A binder for this site has to cover greasy side chains while satisfying the charged and polar ones around them. The target is chloroplastic 30S ribosomal protein 3 from Malpighiales, possibly a single domain of it, and its largely helical site mixes tryptophans and aliphatic residues with acids, amides and an arginine. Burying the nonpolar groups can pay, but stripping water from a polar group costs energy unless a new partner takes its place.

Target sequence: MEKPRIVLKLIWMHKAIGVALDQVIPGFGTIPLSPYYFWPKEDAWEQLKMLLESKPWISRKQMHILLNQATDVINLWQESKSFSMRASGVWFFGLG

The binder is a 117-residue nanobody, which starts as: QVQLVESGGGLVQAGDSLRLSCAASGRNFSYYDMGWFRQAPGKERERVASIRRIGGSTDYADSVKGRFTISRDNAKRTLYLQMNTLKPEDTAVYYCAATDFDDTRYWGQGTQVTVSS

Here is the predicted structure of the unmutated complex.
Amino acid sequence: MEKPRIVLKLIWMHKAIGVALDQVIPGFGTIPLSPYYFWPKEDAWEQLKMLLESKPWISRKQMHILLNQATDVINLWQESKSFSMRASGVWFFGLG
Amino acid sequence: QVQLVESGGGLVQAGDSLRLSCAASGRNFSYYDMGWFRQAPGKERERVASIRRIGGSTDYADSVKGRFTISRDNAKRTLYLQMNTLKPEDTAVYYCAATDFDDTRYWGQGTQVTVSS
């Protein structure tokens, strides 16, 4: 109960990947903490970092976990554009 | 808490190429921004090239643009610097650096590159 549960959600598209943060409300679903930020047209990773830094109730540990997840998913998206015919069976992101 | 070890330095002639490697130990290599810095005798350490943890975005000092290429292999936990068309002015100790989310920077011990004319 002391730490809010925050999840990364994404929109996987051919020309972009969108990332956003939601807060999980136990028993009732989620509420948005951010809009979607879209890579590569904008620096979505930096936008998430600035958002997380602006919310003092979010611990450094949670921030690092969420930013690492964002790093992984954006790089996976980037690599999928370099590996034609490798999309099947590899692209998943753990949604908590 | 990353340890960095550079290798690949040496004595070469102007116009030669050289490839530096930086082996990272510890965890989370893919989550660091990485860079190469160099320090010539009597001069301050300067950034040579950097590569972000995300998207493979790179940046170079003006003095090396078009000649040097930074790259990273996250699976091998290794950072590279391909140095082409070396000049005597490139003579320096080259350092690998890693920067975490909190802007803490970790340094290797350096590798000497000497370019003779």

Residues are numbered sequentially along each chain, not by an antibody scheme. Every structure and binding outcome here is a computed prediction, and none has been measured in an assay. All mutations are in the binder, and each mutant is built on and compared with the parent sequence, the best design up to that point.

## Mutant 1: G55S, D100S, F101Y

G55 in CDR2 makes a backbone hydrogen bond to target N75. In CDR3, D100 has no steady contact, while F101 rests against target W45, H64, L67 and N68. Against the parent sequence, these mutations are predicted to leave a poorer binder.

Y101 hydrogen-bonds to target H64 and reaches K49 and M63 but leaves N68. S55 touches target W39, and S100 stays free. Binder I54 gains a backbone bond to target Q78, but binder residues 53 and 55 both lose theirs to N75, which may outweigh the gains. The starting design remains the parent.

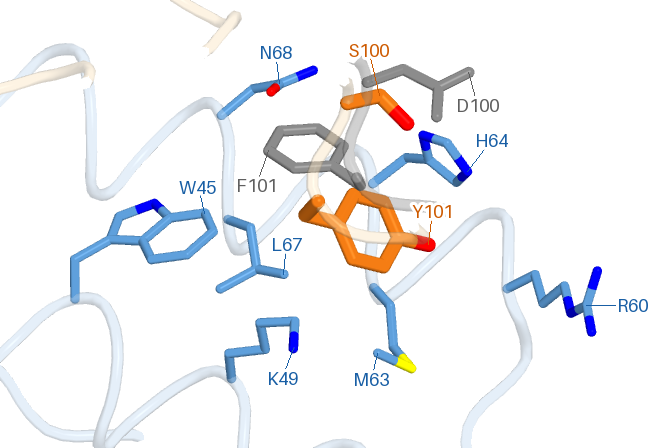
F101Y and D100S with target W45, R60, H64 and L67, showing old side chains in gray, new ones in orange and target residues in blue. These views use one predicted model apiece and draw its polar contacts as dashes; only those that persist from model to model count as bonds in the text.

## Mutant 2: Y31D, D102G

Y31 in CDR1 lies against target N68, T71 and D72, hydrogen-bonding to the last. D102 in CDR3 forms a salt bridge with target R60. Think of this pair as a large predicted downgrade to binding.

The mutant cannot be placed reliably on the target. Plausibly, D31 repels target D72 while glycine forfeits the salt bridge. Neither mutation is kept.

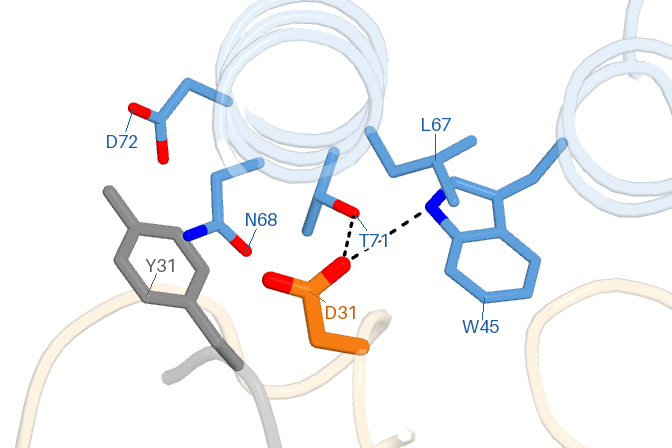
Y31D with target N68, T71 and D72.

## Mutant 3: R52N, F101I, D102W

R52 in CDR2 pairs with target D43, F101 covers target W45 and L67, and D102 pairs with target R60. The binder with these mutations is expected to bind far less avidly than the parent sequence.

No trustworthy complex emerges. Removing the charges behind both salt bridges is a likely cause, so this discarded mutant says little about isoleucine at 101.

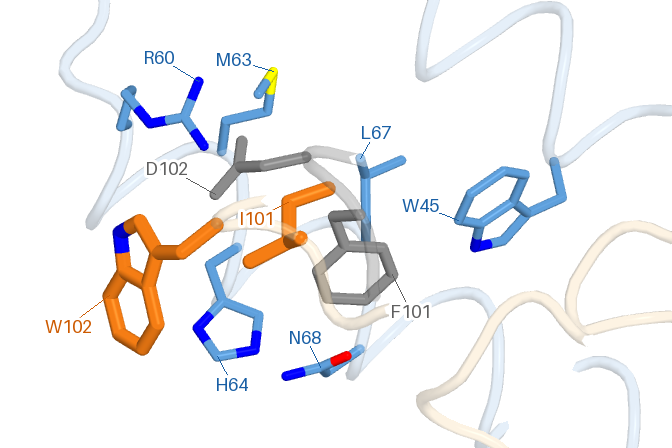
F101I and D102W with target W45, R60, H64 and L67.

## Mutant 4: Y31S, I54Y, F101Y

Y31 hydrogen-bonds to target D72, I54 in CDR2 nestles against target W39, W45 and T71, and F101 sits by target W45, H64, L67 and N68. Following these mutations, the binder is predicted to bind much more weakly.

Both new tyrosines add hydrogen bonds, Y54 to target D43 and Y101 to target N68, and Y54 also reaches I74. S31, however, only grazes target N68. Losing the link to D72 may matter, and new hydrogen bonds may merely replace bonds to water. The parent stands.

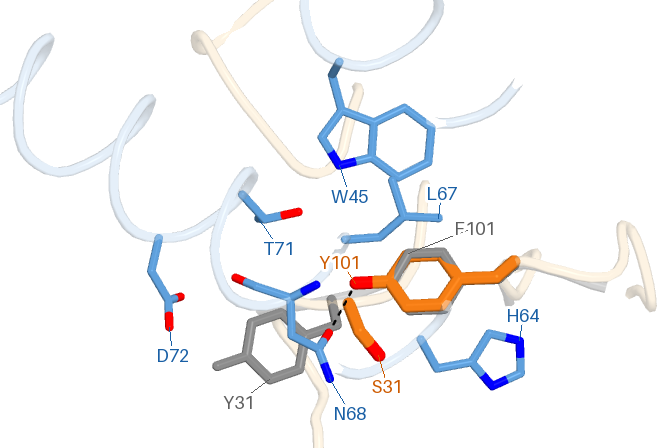
F101Y and Y31S with target W45, H64, N68 and D72.

## Mutant 5: Y31V, R52S

Y31 and R52 each engage a target acid, D72 and D43 respectively. The predicted verdict on this pair: strongly unfavorable.

The binder's position becomes uncertain. Valine cannot hydrogen-bond through its side chain, and serine is short and uncharged, so both acids probably lose their partners. The pair is dropped.

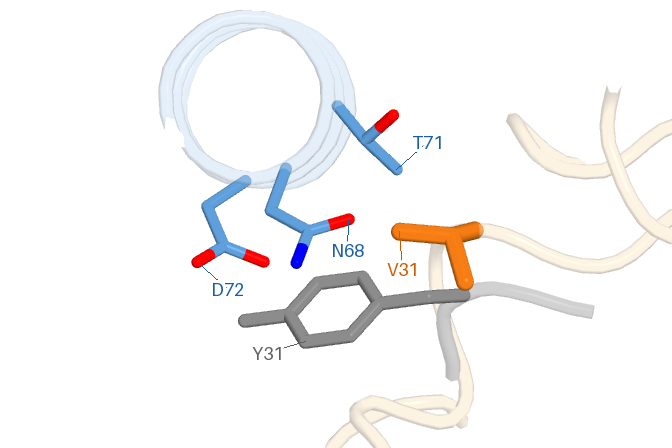
Y31V with target N68, T71 and D72.

## Mutant 6: S30I, R52S

S30 in CDR1 only brushes target T71, whereas R52 holds the salt bridge to target D43. This mutant's predicted engagement with the target fades sharply.

I30 remains marginal, skimming target T71 and D72, and S52 makes no lasting contact. The lost salt bridge is the likelier cause, although R52S is not tested alone. The parent is unchanged.

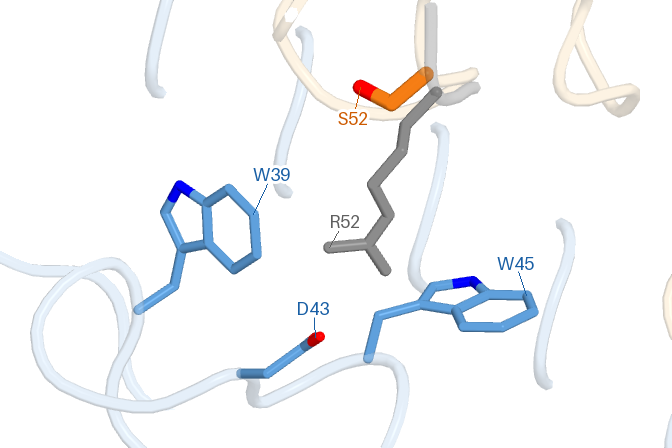
R52S with target W39, D43 and W45.

## Mutant 7: R52Y, R53S

Next to R52 and its bridge to target D43, binder R53 leans on target W45 and T71 and bonds to N75 through its backbone. Against the parent sequence, these mutations are predicted to leave a far poorer binder.

No dependable binding geometry is found. Tyrosine lacks the charge that suits target D43, and serine lacks the long arm that can lie along a tryptophan, so either could be responsible. Both arginines stay.

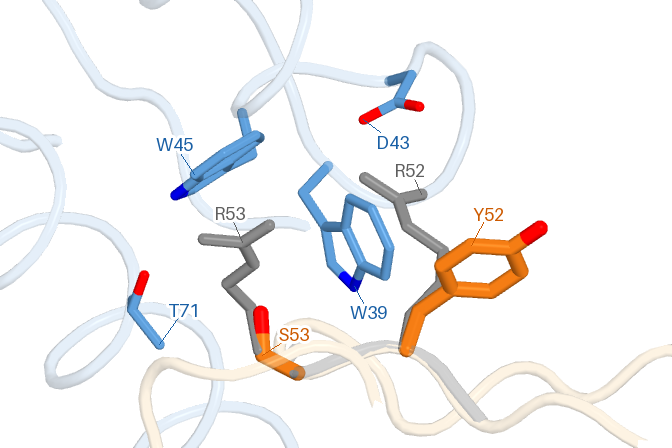
R53S and R52Y, laid onto the parent's pose, with target W39, D43, W45 and T71.

## Mutant 8: S30G, I54L

S30 makes glancing contact with target T71, and I54 fits against target W39, W45 and T71. Think of these mutations as a major downgrade to predicted binding.

The modelled complex is too uncertain for contacts to explain why. Leucine branches farther from the backbone than isoleucine and may fit differently, or glycine may loosen CDR1. Neither is carried forward.

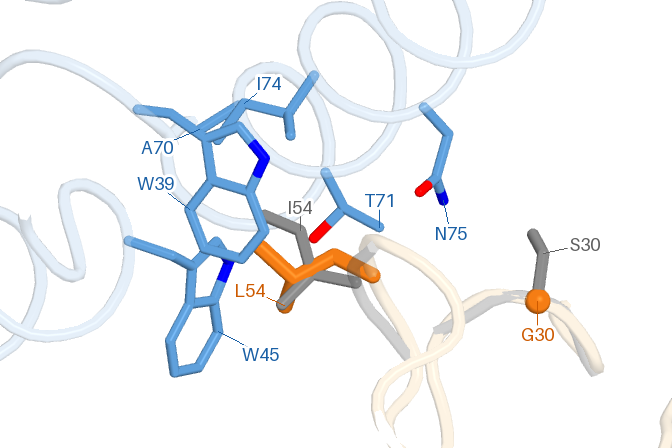
I54L and S30G with target W39, W45, T71 and I74.

## Mutant 9: Y31K, G55L, F101L

Y31 hydrogen-bonds to target D72, the G55 backbone bonds to target N75, and F101 contacts target W45, H64, L67 and N68. The binder with these mutations is predicted to bind more avidly than the parent sequence.

K31 forms a salt bridge with target D72 and still touches N68. L55 keeps the backbone bond, adds another to target Q78, and rests on N75 and E79. L101 retains target W45, H64 and L67 without an aromatic ring. The new charge pair is an appealing explanation, but the three contributions cannot be separated. This mutant becomes the parent sequence.

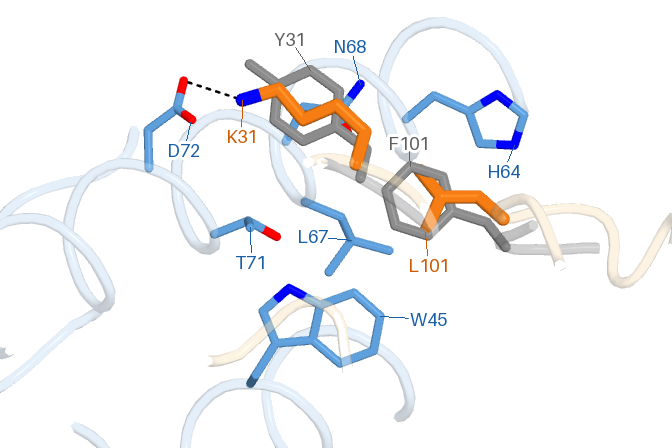
F101L and Y31K with target W45, H64, L67 and D72.

## Mutant 10: R52N, R53K, L55I

R52 pairs with target D43, R53 lies on target W45 and T71, and L55 has backbone bonds to target N75 and Q78. Following these mutations, modelled binding is far weaker.

N52 finds no stable partner. K53 keeps target W45 and N75 but loses T71, as does binder I54. I55 touches target Q78 but bonds only to N75. Two conservative swaps thus trim contacts, though the missing salt bridge may cost more. Mutant 9 remains the parent.

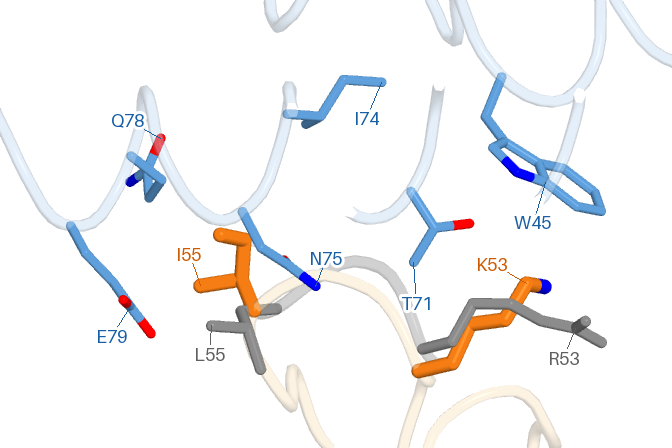
L55I and R53K with target W45, T71, N75 and Q78.

## Mutant 11: I54V, L55G

In this parent, I54 contacts target W39, W45, T71 and I74, while L55 rests on target N75 and E79 and bonds to N75 and Q78. The computed verdict on this pair: favorable.

V54 keeps the nonpolar target residues W39, W45 and I74 and releases T71. G55, the original residue, keeps only the backbone bond to target N75. The shorter contact list does not explain the gain; perhaps smaller residues let the loop settle with less strain. Both mutations enter the parent sequence.

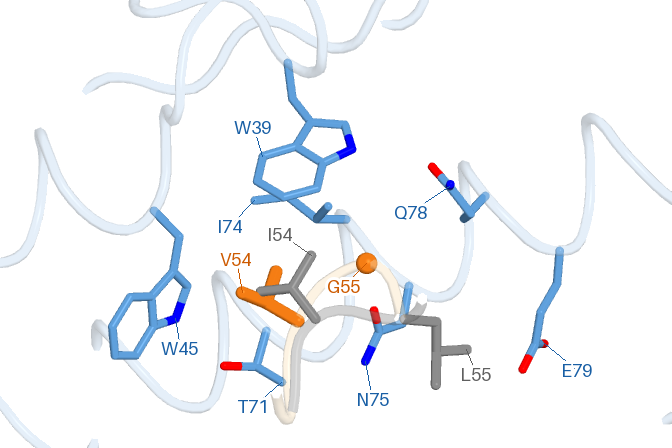
I54V and L55G with target W39, W45, I74 and N75.

## Mutant 12: D33S, V54F, L101Y

D33 in CDR1 has no persistent target contact. V54 and L101 both touch target W45, with V54 also meeting W39 and I74, and L101 meeting H64 and L67. This mutant's engagement with the target is expected to fall steeply.

It has no convincing placement. Two added rings may crowd target W45, or D33 may support the binder's own loops. Mutant 11 stays the parent.

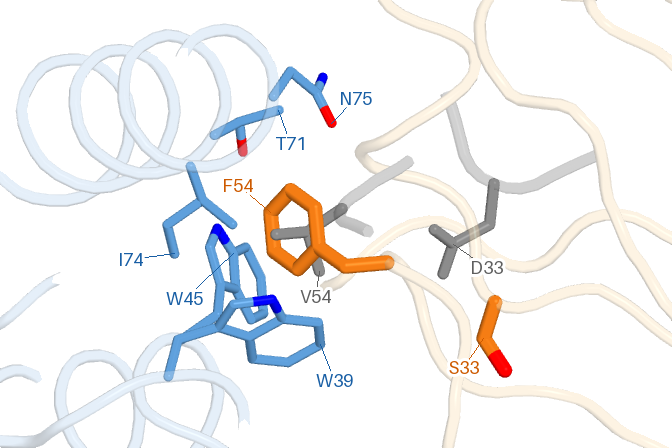
V54F and D33S with target W39, W45 and I74.

## Mutant 13: K31H, V54H, D102T

K31 pairs with target D72, and V54 sits among target W39, W45 and I74. D102 bridges to target R60 and, in this parent, also hydrogen-bonds to H64. Against the parent sequence, these mutations are predicted to leave a poorer binder.

H31 offers target D72 a hydrogen bond in place of a salt bridge. H54 bonds to target D43 and touches T71 but leaves I74, and T102 just grazes target H64. Binder R52 gains a salt bridge to target E46, apparently too little to offset the two lost. None of the three is kept.

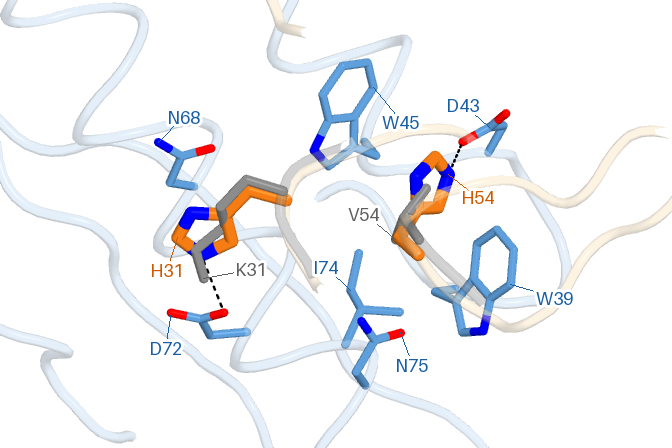
V54H and K31H with target W39, D43, W45 and D72.

## Mutant 14: R52K, G55E

R52 bridges to target D43, and the G55 backbone bonds to target N75. Think of this pair as a severe predicted downgrade to binding.

K52 hardly reaches target D43 despite its charge. E55 keeps the backbone bond and touches target W39, while binder V54 picks up target T71. Arginine's length and forked tip may be what the bridge requires, though an acid beside a tryptophan could also hurt. The parent holds.

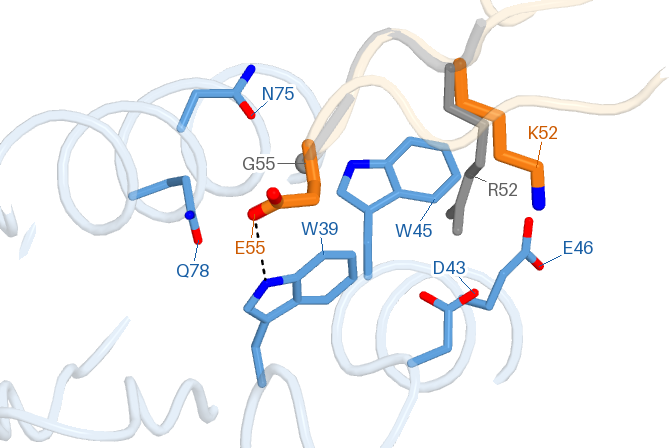
G55E and R52K with target W39, D43, W45 and N75.

## Mutant 15: K31E, R53K, D102G

K31 pairs with target D72, R53 lies on target W45 and T71, and D102 engages target R60 and H64. The binder with these mutations is expected to bind much less avidly than the parent sequence.

Its position on the target is unresolved. As in mutant 2, an acid at 31 probably repels target D72 while G102 abandons R60, obscuring any effect of R53K. All three are set aside.

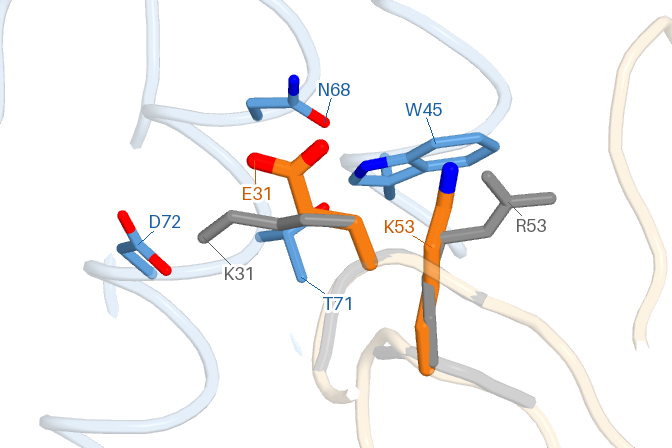
R53K and K31E, laid onto the parent's pose, with target W45, T71 and D72.

## Mutant 16: V54F, G55S, L101H

V54 and L101 both contact target W45, and G55 bonds to target N75. Following these mutations, the binder is predicted to bind far more weakly.

No credible arrangement results. The residues that form the salt bridges are untouched, suggesting a problem of fit: phenylalanine may be too bulky, histidine too polar beside target L67, or serine may alter the loop. The parent is retained.

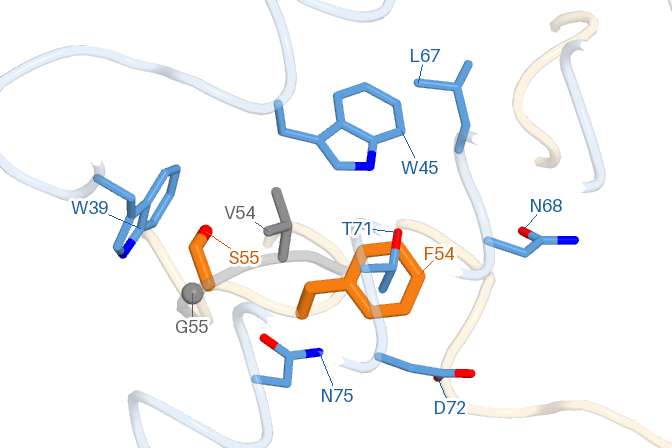
V54F and G55S, laid onto the parent's pose, with target W39, W45 and N75.

## What this target wants

Mutant 11 is the best design overall. It differs from the start by Y31K, I54V and F101L, has a confidently modelled interface, and is predicted to bind far better.

Final sequence: QVQLVESGGGLVQAGDSLRLSCAASGRNFSKYDMGWFRQAPGKERERVASIRRVGGSTDYADSVKGRFTISRDNAKRTLYLQMNTLKPEDTAVYYCAATDLDDTRYWGQGTQVTVSS

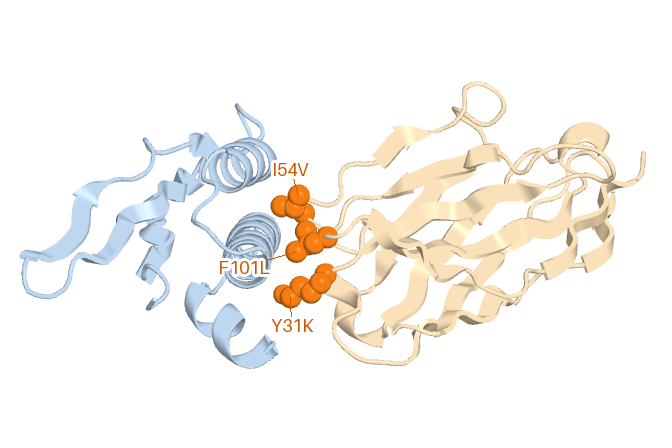
The final complex, with the target in pale blue, the binder in pale orange and side chains that differ from the start as orange spheres.

The predictions favor three salt bridges: binder K31 to target D72, R52 to target D43, and D102 to target R60. Every mutant replacing R52 fares much worse, even with lysine, and none replacing D102 improves.

Around target W45, they favor compact aliphatic side chains, valine at binder position 54 and leucine at 101, alongside the long arm of R53. The backbone at 53 and 55 supplies hydrogen bonds to target N75, and glycine suffices at 55.

Because mutations always come in groups, these preferences are inferences. With that caution, the predictions argue against an acid at 31, rings at 54, polar rings at 101, and giving up a salt bridge for extra contacts elsewhere.